# A nanobody against a bacterial DUF2283 domain

The target is a small bacterial protein containing a DUF2283 domain.

Target sequence: MTVFIYDPQRIRIASDGLSPRAVGTAEVHVGQAGGHSVAVTQREGVGYALATDLDPEASAQLAAFTVDDE

Its site combines an N-terminal strand (M1 to I5), a helix bearing Q61, L62, F65 and T66, and an acidic tail ending in D68, D69 and E70.

Starting nanobody: QVQLQESGGGLVQAGGSLRLSCTASGRTSSIKKLGWFRQAPGKDREFVAAIRWSGGRTDNAGSVKGRFTISRDNAKNTVYLQMNSLKPEDTAVYYCAALALPPDNPYVRIVYWGQGTQVTVSS

In silico complex, binder last:
């Protein structure tokens, strides 16, 4: 599964049809596109986006896991 | 690419303990984080615990805090999930997950999954 890293100051991901979910202290926006769950989140000015075959709650938790916080 | 091999699942009585292992092989130098997810029948897959490859910082889901401990052995490319005070609600397939940074593309991360190992807690 691939996670895309993007600069949210240069790329704005359309949030129509995405719903916020809280994962711990993080906010993850989840929805569906093309038969996949889509999850988008940001941390410290870095954007993370992924598409999964998992349900929306699992996709939100996976998005939070993929955030690089070292 | 990275391969993950889980072990240690099984049947245990409530109040008991199990230790799960996940060994990474392949391009393991790309791993940034390993963790555990679980999925009970008819429920969503949920985060359990994670550990950073460097520094060893850990995170746990609130539902397992104080009962489960994630640890690692970098020499063996292995992470462990020590599960104590097990409850029937902990019954699930436990999946190992690895977050990897491919060296040739700074704009992607890859998540690798293990095959899952069944944990069953009887009352």
């Amino acid at each position: 599964m691939t996670v895309f890293i993007y600069d949210p100051q240069r790329i704005r991901i359309a949030s129509d049809g995405l719903s916020p979910r809280a994962v711990g202290t993080a906010e993850v926006h989840v929805g569906q596109a093309g038969g996949h769950s889509v999850a988008v989140t940001q941390r410290e000015g870095v954007g993370y986006a992924l598409a999964t075959d998992l349900d929306p709650e699992a996709s939100a938790q996976l998005a939070a896991f993929t955030v690089d916080d070292e | 690419q990275v391969q993950l091999q889980e072990s240690g699942g099984g049947l245990v009585q409530a109040g008991g303990s199990l230790r799960l292992s996940c060994t990474a092989s392949g391009r393991t130098s790309s791993i940034k984080k390993l963790g555990w997810f679980r999925q009970a029948p008819g429920k969503d897959r949920e985060f359990v615990a994670a550990i950073r490859w460097s520094g060893g910082r850990t995170d746990n889901a609130g539902s397992v805090k104080g009962r489960f401990t994630i640890s690692r052995d970098n020499a063996k490319n292995t992470v462990y999930l020590q599960m104590n005070s097990l409850k029937p609600e902990d019954t699930a397939v436990y999946y190992c997950a690895a977050l990897a940074l491919p060296p040739d593309n700074p704009y992607v991360r890859i998540v690798y999954w293990g095959q899952g190992t069944q944990v069953t807690v009887s009352s």

Structures and binding outcomes alike are predictions, with no affinity measurements behind them. Numbering is sequential along each chain, rather than by an antibody scheme. Every swap is in the nanobody, and each mutant is compared with the parent, the best design up to that point.

## 1. L99→A and Y107→A

In CDR3, L99 rested on target F65 and T66, while Y107 made a backbone hydrogen bond with target I5. The double swap was predicted to weaken binding. No reliable complex emerged. Alanine at 99 may have been too short to cover the helix, though either swap could be responsible.

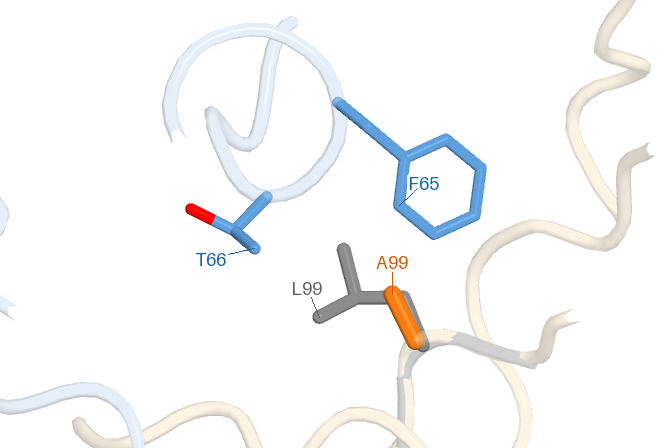
L99→A beside target F65 and T66, overlaid on the parent's pose, with the old side chain gray, the new one orange and target residues blue. The close-ups each come from a single predicted structure, whose polar contacts are dashed; the text goes by what most predictions agree on, which may be fewer bonds.

## 2. P106→F and I110→M

These CDR3 residues only grazed the target, P106 at I5 and I110 at M1. Predicted affinity was essentially unchanged. M110 settled against target M1 and T2 without evident benefit, and F106 remained peripheral.

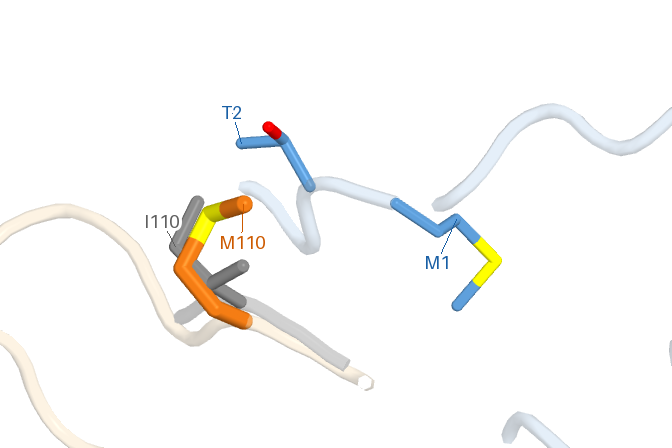
I110→M with target M1 and T2.

## 3. L34→A and G55→S

L34 in CDR1 brushed target F65, and G55 in CDR2 had no stable partner. The calculation favored this mutant, which became the parent. A34 still only brushed F65, but S55 hydrogen-bonded to target E70, and binder R57 gained a bond to the backbone of target D69. A hydroxyl suits a carboxylate, so serine plausibly helped secure the tail.

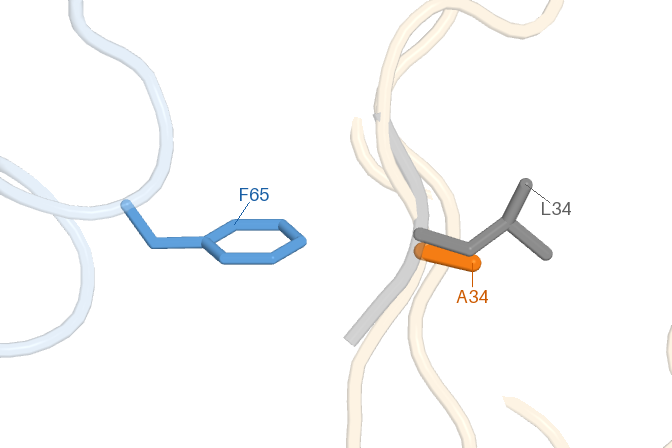
L34→A near target F65.

## 4. G35→A, R52→A, L99→I and R109→M

G35 lay near target F65, L99 covered F65 and T66, and R52 formed a salt bridge with target D69. R109 paired its backbone with target V3 and leaned on V3 and I5. Predicted affinity fell sharply. The mutant could not be placed with confidence; losing the salt bridge or crowding F65 might each have contributed.

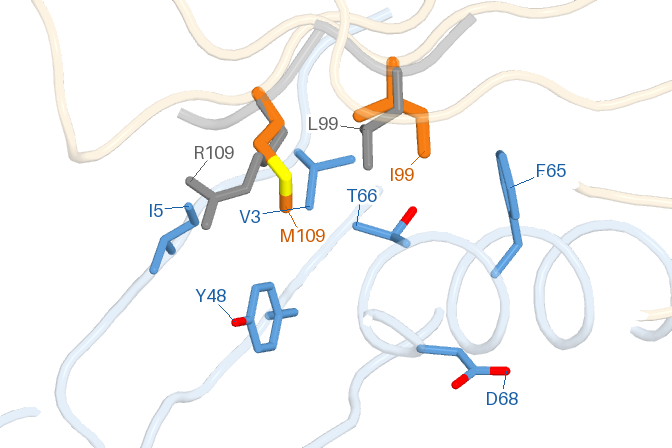
R109→M and L99→I with target V3, I5, F65 and T66.

## 5. G35→K and R109→I

G35 bordered target F65, and R109 lay along the target strand. Replacing both was computed to be strongly unfavorable. No convincing pose was found, perhaps because a long, charged lysine could not fit where glycine had sat, although isoleucine's role was not separated.

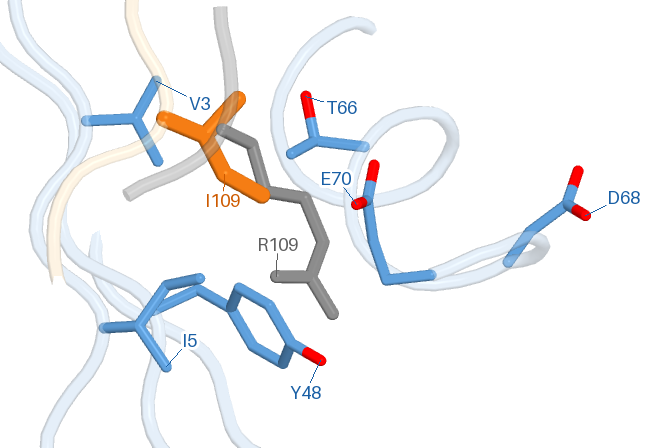
R109→I with target V3, I5 and T66.

## 6. R52→H and R57→N

Both CDR2 arginines formed salt bridges to target D69, and R57 also to E70. The calculation showed no clear preference, and the parent stayed. H52 hydrogen-bonded to D69, N57 hardly reached E70, and binder R109 gained contacts with target T66 and D68. Neutral hydrogen bonding apparently could stand in for these exposed ion pairs.

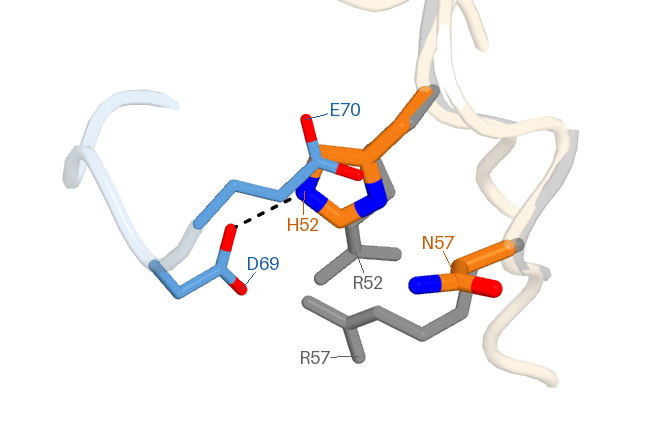
R52→H and R57→N facing target D69 and E70.

## 7. K32→T, Y107→G, V108→G and V111→I

K32 formed a salt bridge with target D68, and V108 touched target T2. Y107 and V111 made backbone bonds to target I5 and M1, with V111 also meeting L62. Predicted affinity held level. The first three positions largely let go, while I111 kept its bond and packed against target M1, V3, L62 and T66, possibly offsetting the losses.

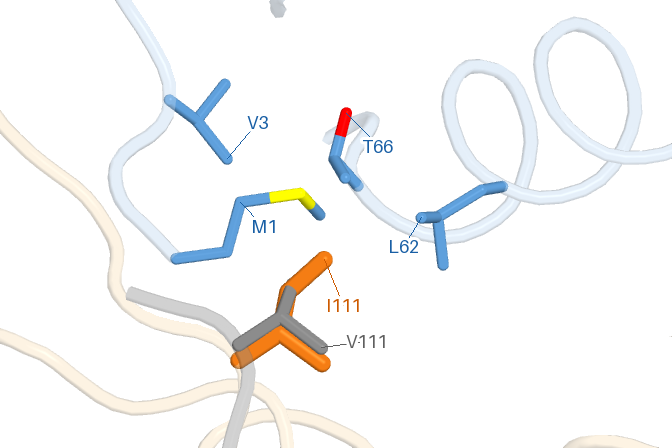
V111→I among target M1, V3, L62 and T66.

## 8. K33→R and R109→K

K33 in CDR1 lay on target F65 and hydrogen-bonded to the backbones of F65 and V67; R109 paired with target V3. Although both swaps conserved charge, the calculation disfavored them. R33 and K109 retained those bonds, but binder S55 and R57 lost their hydrogen bonds to target E70 and D69. The cost may have come indirectly, through a loosened tail.

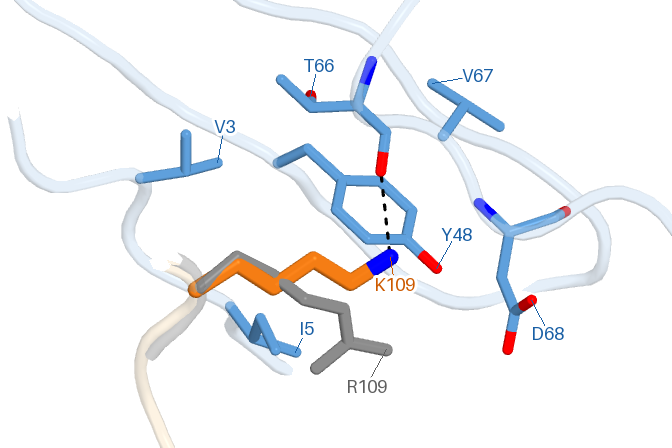
R109→K with target V3, I5, Y48 and T66.

## 9. R57→N and Y107→F

R57 held target D69 and E70, and Y107 bonded to the backbone of target I5. The swaps made little difference to predicted binding. F107 preserved that bond, which needs no side-chain hydroxyl, while N57 again gave up the salt bridges without apparent penalty.

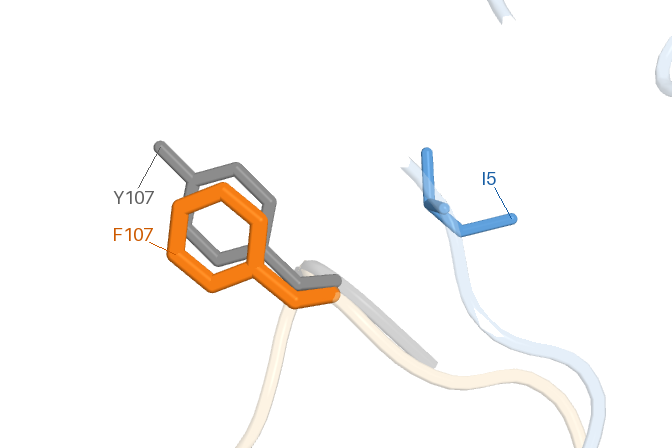
Y107→F beside target I5.

## 10. S55→G and P106→L

S55 hydrogen-bonded to target E70, whereas P106 skimmed target I5. Predicted affinity was lower for this pair. L106 stayed marginal, but the E70 bond vanished, as did binder R57's bond to the target D69 backbone. This mirrored mutant 3, pointing to serine as the likelier influence in both.

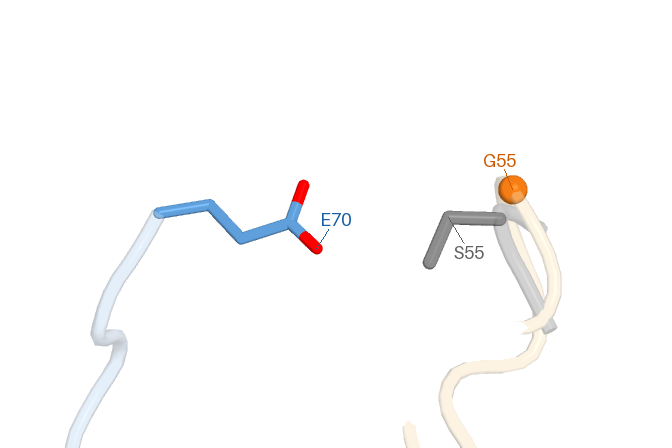
S55→G near target E70.

## 11. G35→S, S55→G, Y107→F and R109→G

G35 adjoined target F65, S55 bonded to target E70, and Y107 and R109 paired with the target strand. Together the swaps were predicted to weaken binding greatly. The pose became uncertain. Glycine at 109 may have made the strand too flexible, but positions 35 and 55 were also suspects.

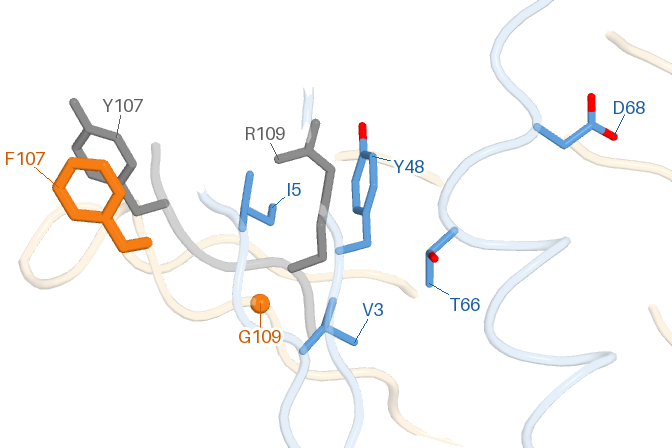
R109→G and Y107→F with target V3 and I5.

## 12. A50→F and R109→A

A50 in CDR2 packed against target F65, and R109 against V3 and I5. The calculation strongly disfavored the mutant. It yielded no dependable pose. A new ring at 50 could have taken the space F65 needed, while alanine would offer the strand little packing.

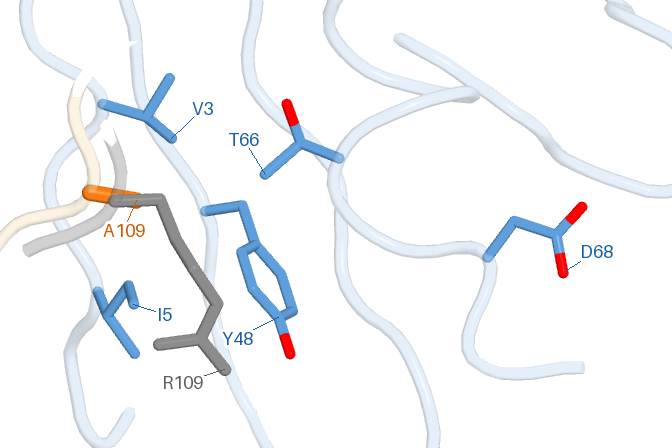
R109→A with target V3, I5 and T66.

## 13. K32→N and K33→Y

K32 paired with target D68, and K33 gripped the target backbone at F65 and V67. Predicted affinity decreased steeply. No arrangement was modelled with confidence. Since mutant 7 had tolerated losing K32, suspicion fell on Y33, which could hardly imitate an ammonium group donating to carbonyls at the helix end.

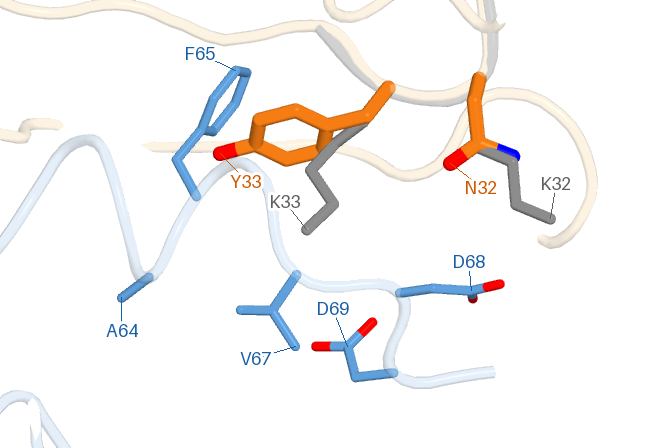
K33→Y and K32→N near target F65, V67 and D68, overlaid on the parent's pose.

## 14. R109→H and I110→S

R109 lay across target V3 and I5, and I110 touched target T2. Predicted affinity increased, making this the new parent. H109 kept the backbone bond and packing, S110 merely grazed target M1, and framework F37 gained contact with target Q61. The contacts did not clearly explain the gain, but arginine was evidently dispensable at 109.

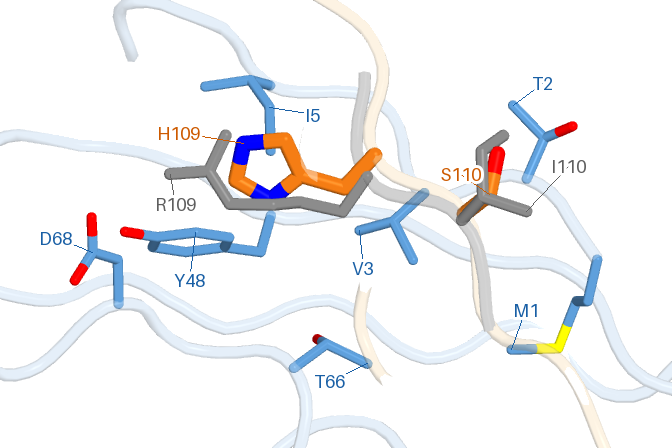
R109→H and I110→S along target M1, T2, V3 and I5.

## 15. L99→V, P102→D, V108→T and S110→I

L99 covered target F65 and T66, V108 met target T2 and F4, S110 brushed target M1, and P102 had no lasting contact. The combination was computed to be favorable, and all four swaps were carried forward. Their contacts scarcely changed, though binder S55 added a backbone bond to target E70. The β-branched side chains may have stabilized an extended CDR3, but none could be credited alone.

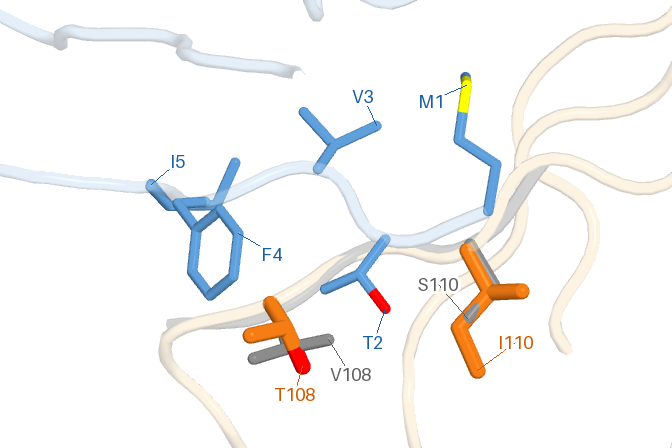
V108→T and S110→I along the target strand from M1 to I5.

## 16. S54→G and H109→T

S54 hydrogen-bonded to target E70, while H109 paired with target V3 and packed on I5. The calculation was indifferent to these swaps. G54 bonded to E70 through its backbone, and T109 lost the I5 packing but kept the V3 bond, suggesting that main-chain bonding sufficed.

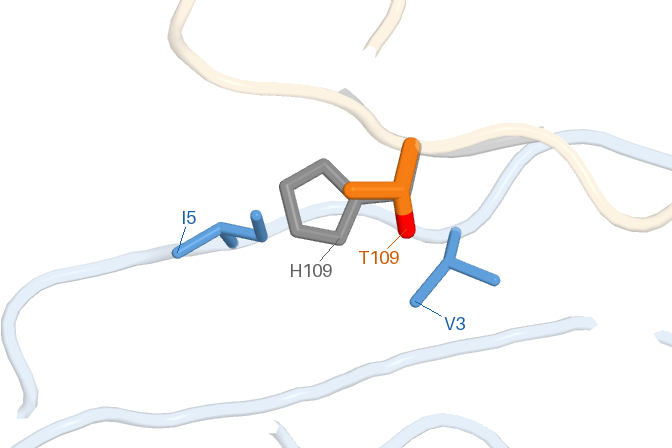
H109→T beside target V3 and I5.

## What the target asks of a binder

Mutant 15 was the best design, with predicted affinity far above the starting nanobody's. It carried L34→A, G55→S, L99→V, P102→D, V108→T and R109→H, with I110 restored.

Final sequence: QVQLQESGGGLVQAGGSLRLSCTASGRTSSIKKAGWFRQAPGKDREFVAAIRWSSGRTDNAGSVKGRFTISRDNAKNTVYLQMNSLKPEDTAVYYCAAVALDPDNPYTHIVYWGQGTQVTVSS

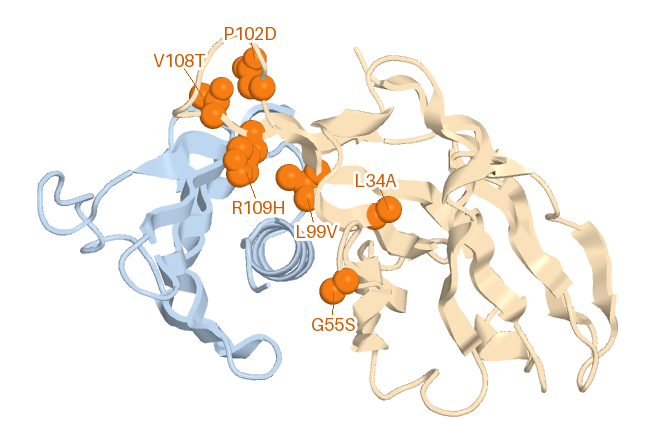
The final complex, with the target pale blue, the nanobody pale orange and side chains that differ from the start as orange spheres.

The predictions favor a CDR3 that pairs with the target strand, joining binder 107, 109 and 111 to target I5, V3 and M1. Side chains there can vary: histidine or threonine served at 109, and valine or isoleucine at 111.

On the helix, they favor a nonpolar cradle for target F65, built from binder F37, A50, A97 and valine or leucine at 99, with framework F47 and W113 meeting target Q61 and L62. At the acidic tail, they favor lysine at binder 33 and hydrogen-bond donors in CDR2, especially serine at 55; the arginines at 52 and 57 appeared replaceable.

Changes to avoid are enlarging binder G35 or A50, replacing K33, removing the S55 hydroxyl and shortening residue 99 to alanine. Each appeared only alongside other swaps, so these cautions remain inferences.